Side-chain swaps in a minibinder against RecX

The target is the regulatory protein RecX from Anaerobiospirillum: MFGRPSYNKRQSFNGSKRSLDDSVPNAINYMVGLLAKREYSAKDLLDKTLKRYTSKAAHEALNTCIERGYQSDERYAQMLVRHIEFAYYGPMKLQFEAKRKGIDLSLINDCAQEVDWEALAYEALIKKYGLNHLDFEQGRKALAFLARRGFSSSSCMSALERLRQELQEQEDS

The starting binder has 64 residues: DEELRRMRRVLYRILKRLLRAVNEAYEAGGEEGEARAETYDSQIRVTLSARRMVYRERERRAAQ

In silico complex, binder last:
Amino acid sequence: MFGRPSYNKRQSFNGSKRSLDDSVPNAINYMVGLLAKREYSAKDLLDKTLKRYTSKAAHEALNTCIERGYQSDERYAQMLVRHIEFAYYGPMKLQFEAKRKGIDLSLINDCAQEVDWEALAYEALIKKYGLNHLDFEQGRKALAFLARRGFSSSSCMSALERLRQELQEQEDS
Amino acid sequence: DEELRRMRRVLYRILKRLLRAVNEAYEAGGEEGEARAETYDSQIRVTLSARRMVYRERERRAAQ
Repeated sequence: MFGRPSYNKRQSFNGSKRSLDDSVPNAINYMVGLLAKREYSAKDLLDKTLKRYTSKAAHEALNTCIERGYQSDERYAQMLVRHIEFAYYGPMKLQFEAKRKGIDLSLINDCAQEVDWEALAYEALIKKYGLNHLDFEQGRKALAFLARRGFSSSSCMSALERLRQELQEQEDS
Repeated sequence: DEELRRMRRVLYRILKRLLRAVNEAYEAGGEEGEARAETYDSQIRVTLSARRMVYRERERRAAQ
């Protein structure tokens, strides 16, 4: 039993890097290695593969992985929604990340249908500031904090109002 | 923990064997080769899903 050298060419340089591999089977194996760790969007998987493989090999490998069900934008979108929720980010952050990864707007909206963004904004607020009264300046900073996390103005205001109401209820009881 | 790391390694070895097998089945071709390849593809998809679940559980434990 013996190993056999394999080689390939038809390369273009990528700055100081060596030539690109044009083997479709090798590109598929590379993609599956990535997919064995987590879901990837088709765009992100392709972008990573293009750093090592020719355009023809990378696109053929991607199409193969999609056809065989190894890669799915739907599964990636579902994962992205869960990550956004666990990190207490808002819908504008979700949409920005989805667009950056080449995920259709309709797909990400479908995956996020069940997310209660107002409740999530309130939980983000409580996690940061606790159940404490916020004066005017503190309220302004809290709005900026929630806005930076991608919550809408209405969700930010709803979160502050909910905090005020929760504190009032504790005082009245 | 060490059990989750071992599971990841075992699943990855299985995945690499399945990838070789599926490539050989597609290269052989014909109705039998394609049927065998579809079986291997199904096993690959399950193995990928299982490995991602193990990886995510390790991440969850590390965040605690």

The site on RecX includes a helix bearing V32, L35, A36 and K37, the loop residues R38 and E39, and a second stretch containing R68, G69 and Y70. Two binder helices face it. Structures and binding effects alike come from computation, not measurement. Each variant is made from the parent, the best design so far, and compared with it.

1. True or false: Y12F with Y55R weakens binding to RecX. Prediction: true, by a wide margin. In the parent, first-helix Y12 rests on target A36 and second-helix Y55 grazes target K37. The variant has no reliable modelled position. Losing a hydroxyl or putting a positive charge near a lysine could be responsible, and neither swap is kept.

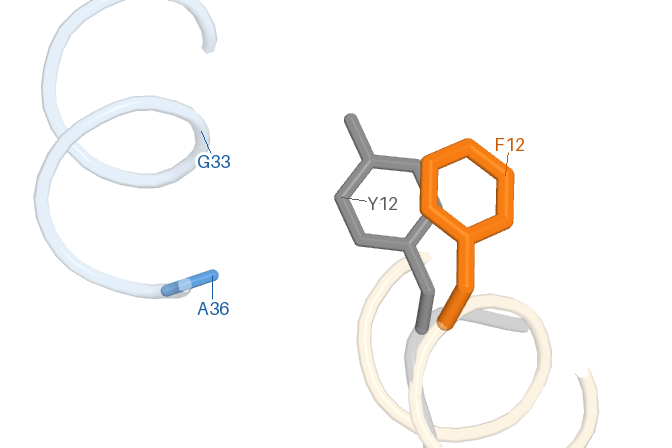
Y12F is overlaid on the parent's pose near target G33 and A36, with the old side chain gray, the new one orange and target residues blue. In every panel, a dashed line is a polar contact in that particular model; the text counts only contacts that most of the models share.

2. Which binds more tightly, the R45F variant or the parent? Prediction: the parent, which stays. Its R45, on the second helix, hydrogen-bonds to the backbone of target R68 and lies against G69 and Y70. A phenyl ring cannot donate that bond, a plausible cause of the loss, although the variant's placement is uncertain.

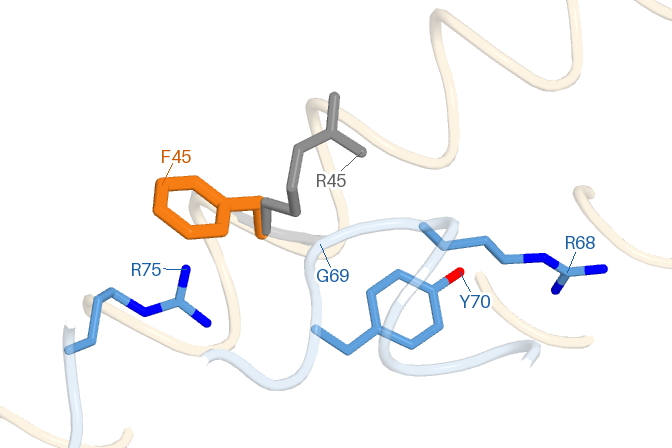
R45F is shown with target R68, G69, Y70 and R75.

3. With Y26T and I44S, would the binder hold on more firmly? Prediction: no, far less firmly, so the parent stands. First-helix Y26 leans on target R68, and second-helix I44 on target Y70. Both swaps bring smaller, polar side chains that probably cover less surface, but no dependable pose shows which matters more.

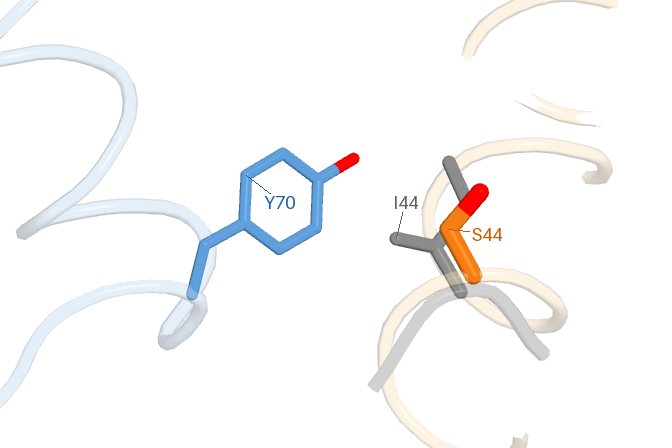
I44S is shown beside target Y70.

4. True or false: L15M with Y26E makes a weaker binder. Prediction: true, much weaker, and both are dropped. On the parent's first helix, L15 meets target V32 and Y26 meets target R68. Methionine stays nonpolar and glutamate could pair with arginine, yet the variant cannot be placed with confidence. Perhaps the original shapes matter more than those general properties.

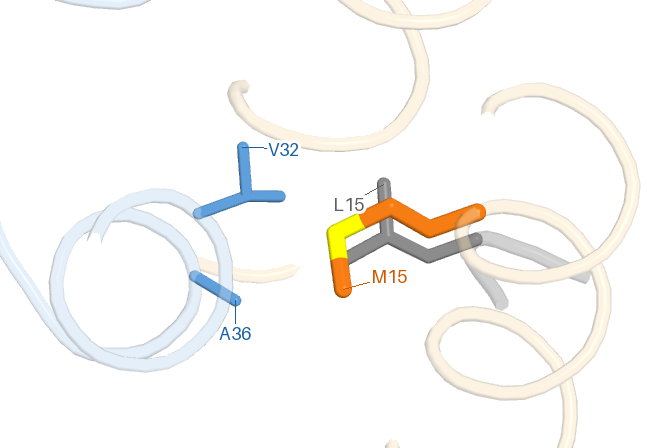
L15M appears with target V32 and A36.

5. Between R56K and the parent, which binds more tightly? Prediction: neither; they look about equivalent. Binder R56, on the second helix, sits near the similarly charged target R82, while lysine makes no lasting contact. That proximity apparently costs little, and the parent is retained.

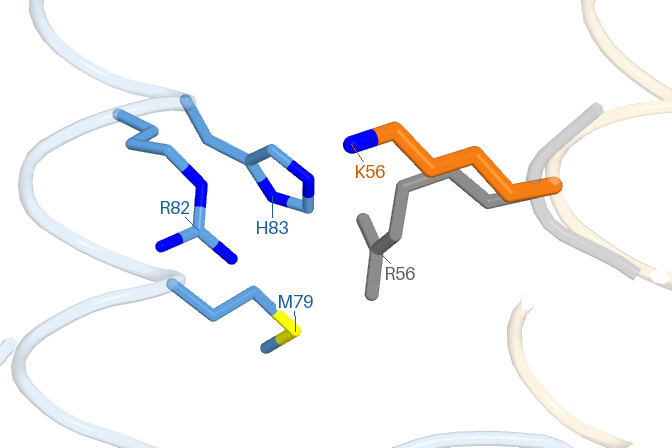
R56K appears with target M79, R82 and H83.

6. Would I44F give the binder a firmer hold? Prediction: no, a far looser one. Binder I44 fits against target Y70, and with phenylalanine no trustworthy pose emerges. Both side chains are hydrophobic, so the ring's bulk or shape is the likely problem. Isoleucine stays.

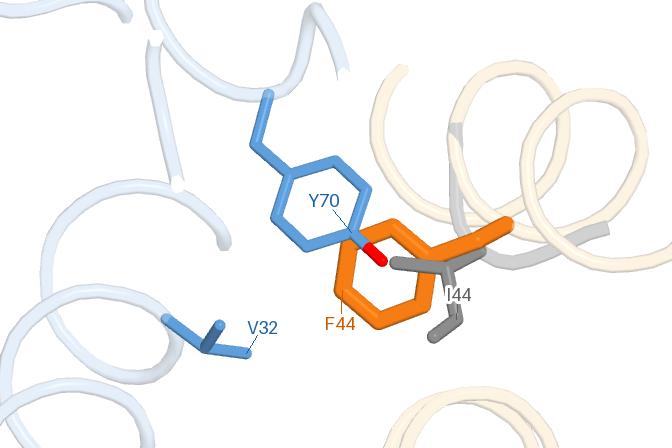
I44F is drawn beside target V32 and Y70.

7. True or false: D41E weakens the binder. Prediction: false, it binds more strongly. On the second helix, D41 touches target R68 and Y70, forming a salt bridge with the first and a hydrogen bond with the second. Glutamate keeps only the R68 packing and bridge, and binder Y26 loses its contact with that arginine. The extra methylene may give the charge pair better geometry, though the contacts alone do not explain the gain. This variant becomes the parent.

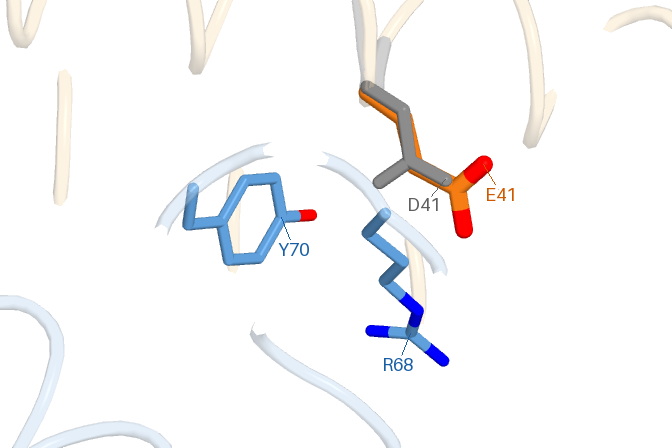
D41E is drawn beside target R68 and Y70.

8. Compare L19I plus N23L with the parent: which binds more tightly? Prediction: the parent, by far, so it remains. Along its first helix, L19 presses on target V32 and N23 brushes target P25. The variant's pose is unresolved. Branching nearer the backbone at 19 might spoil the fit, or leucine might be unsuitable at 23.

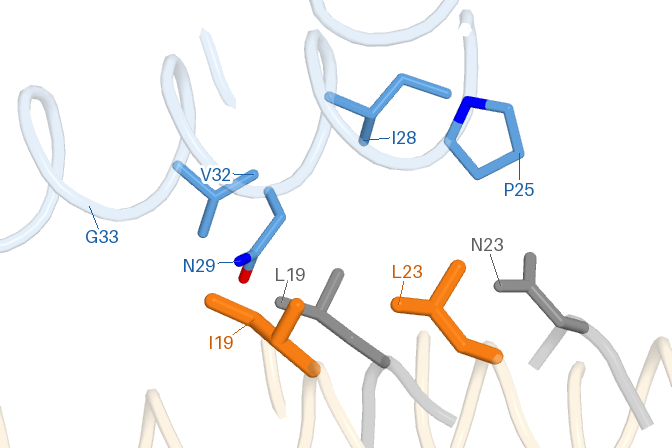
L19I and N23L are shown with target P25, I28, N29, V32 and G33.

9. Carrying E41W and R52K, would the binder grip more firmly? Prediction: no, much less firmly, and neither is kept. Tryptophan cannot reproduce the salt bridge from binder E41 to target R68. Second-helix R52 hydrogen-bonds to the backbone of target L35, lies along K37, R38 and E39, and forms a salt bridge with E39, despite the nearby positive R75. Lysine may be unable to span this network, but without a credible pose the blame remains open.

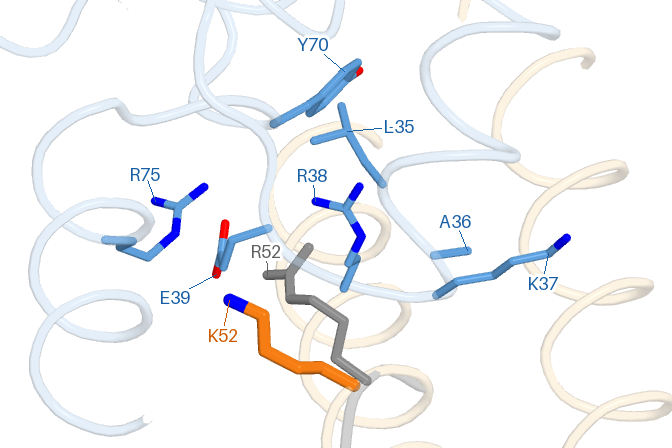
R52K is overlaid on the parent's pose among target L35, A36, K37, R38, E39, Y70 and R75.

10. True or false: V22D with R45Q weakens binding. Prediction: true, severely, leaving the parent in place. First-helix V22 only skims target R68, while binder R45 bonds to that residue's backbone and covers target G69 and Y70. The variant finds no convincing position. Glutamine may fall short of the backbone, or aspartate may unsettle the first helix.

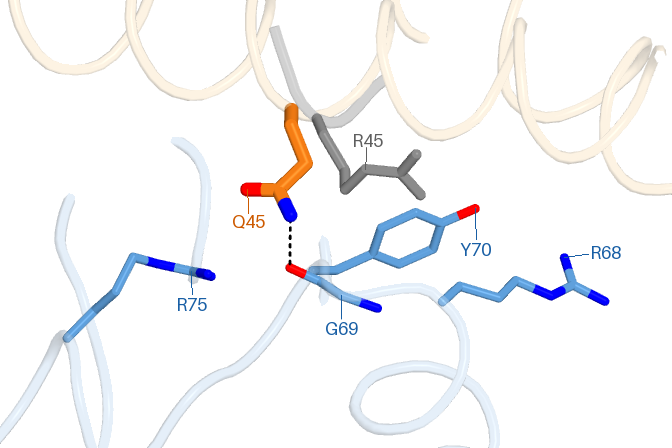
R45Q appears with target R68, G69, Y70 and R75.

11. Which is the tighter binder, E3A plus E41D or the parent? Prediction: the parent, which carries on. Position 3, early in the first helix, has no persistent target contact either way. Binder D41 regains its hydrogen bond to target Y70 but here lacks the bridge to R68, and packing shifts around binder Y26, R45 and R52. Together with variant 7, this suggests that the shorter acid is the cause.

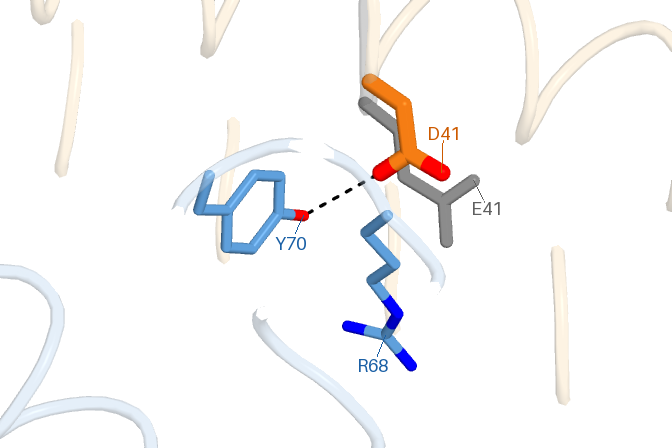
E41D is shown beside target R68 and Y70.

12. With R8F and V46G, would the binder hold on more firmly? Prediction: yes, more firmly. First-helix R8 has no stable target contact, whereas F8 lightly touches target A36 and K37. Second-helix position 46 stays out of regular contact, and binder R52 gains a hydrogen bond to the backbone of target Y70. The ring may extend the nonpolar interface, but neither swap is tested alone. Both enter the parent.

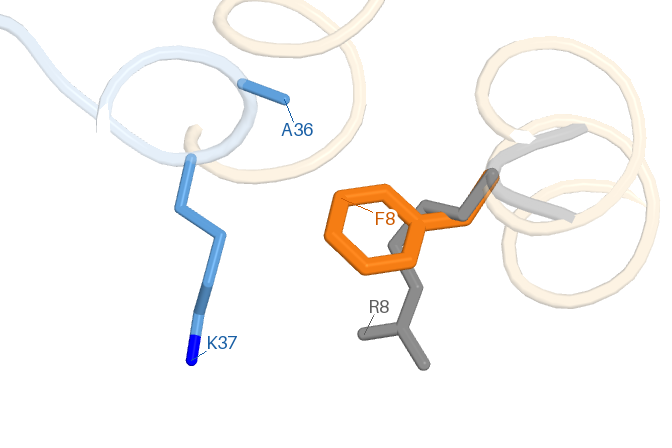
R8F is drawn with target A36 and K37.

13. True or false: Y26R with Y55R makes a weaker binder. Prediction: true, far weaker, so both tyrosines stay. In this parent's model, Y26 rests on target R68 and Y55 on target K37. Binder R26 instead brings like charges together, while R55 bonds to the backbone of target K37. The pose moves, and binder R52 loses its bond to target Y70. Repulsion and lost aromatic packing plausibly outweigh the new bond.

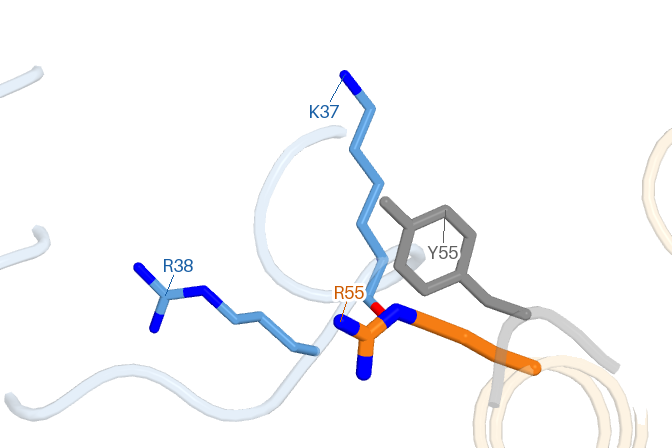
Y55R appears beside target K37 and R38.

14. Set L15E against the parent: which binds more tightly? Prediction: the parent, by a long way, and leucine stays. Binder E15 still reaches target V32, but a charge against this nonpolar side chain is probably costly to strip of water. Binder L19 also loses contact with target N29, and binder R52 trades its bond to target Y70 for a backbone bond with A36.

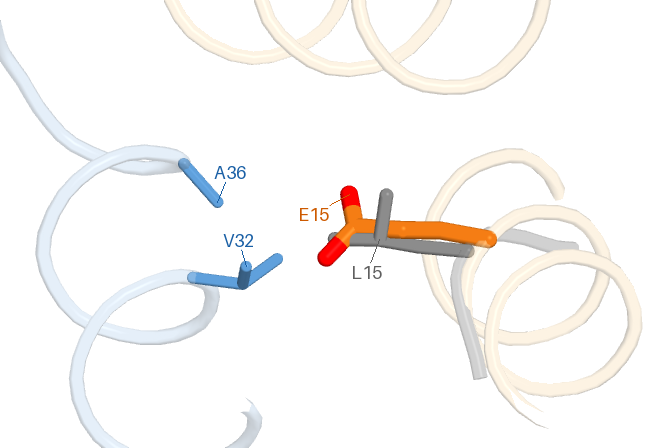
L15E is shown with target V32 and A36.

15. Would E41M with Y55R give a firmer hold? Prediction: no, a much weaker one, and the parent is unchanged. Binder E41 touches target R68 and Y70 and bridges to the arginine, which neutral methionine cannot do. Binder Y55 gives up the ring that lies on target K37. Either loss could matter, and the variant's contacts are too uncertain to say more.

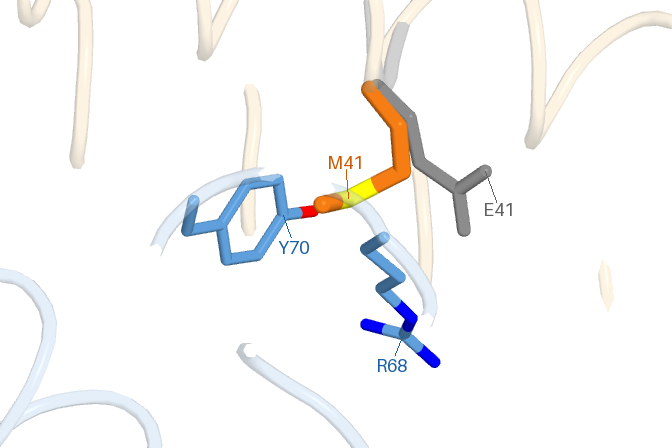
E41M is overlaid on the parent's pose beside target R68 and Y70.

16. True or false: R5D with R51A weakens binding. Prediction: false, it strengthens it, and both swaps are kept. First-helix position 5 makes no steady contact before or after. On the second helix, A51 still touches target A36 but lacks arginine's hydrogen bond to its backbone. Binder F8 now settles on target A36 and K37, and binder Y12 on target G33, although binder R52 loses its bond to target Y70. The smaller side chain may allow a closer fit, or less positive charge may suit this basic site.

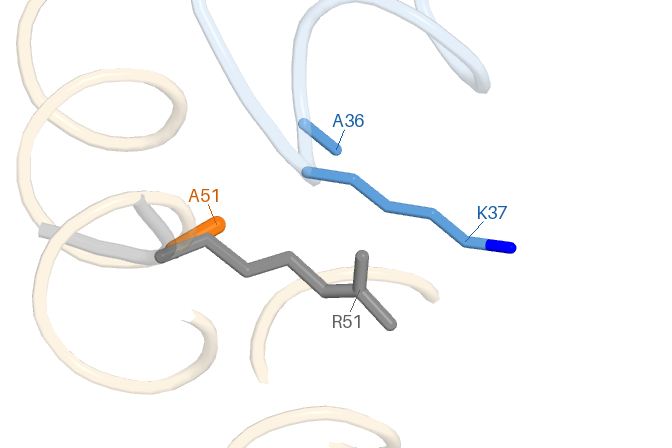
R51A is drawn with target A36 and K37.

The best design overall is variant 16, which carries R5D, R8F, D41E, V46G and R51A. It has a confidently modelled interface and is predicted to bind far better than the start: DEELDRMFRVLYRILKRLLRAVNEAYEAGGEEGEARAETYESQIRGTLSAARMVYRERERRAAQ

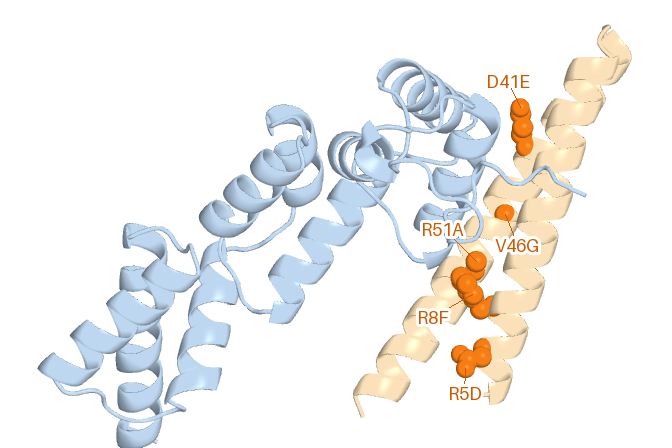
The final complex has RecX in pale blue and the binder in pale orange, with side chains that differ from the start as orange spheres.

What, then, does RecX want from a binder? On the first helix, the predictions favor leucines at 15 and 19 against target V32, with aromatic F8 and Y12 over target G33, A36 and K37. On the second, they favor glutamate at 41 for target R68, aliphatic I44 and L48 against target Y70, and arginines at 45 and 52 to reach the target backbone, with R52 also pairing with target E39. Small A51 and aromatic Y55 complete the binder's face. Several of these preferences rest on paired swaps, and L48 is never varied.

The predictions argue against an acid at binder position 15 and phenylalanine at 44 or 45. Less certainly, they also discourage removing the acid at 41, replacing Y26, or putting arginine at 55 beside the target's own positive charges.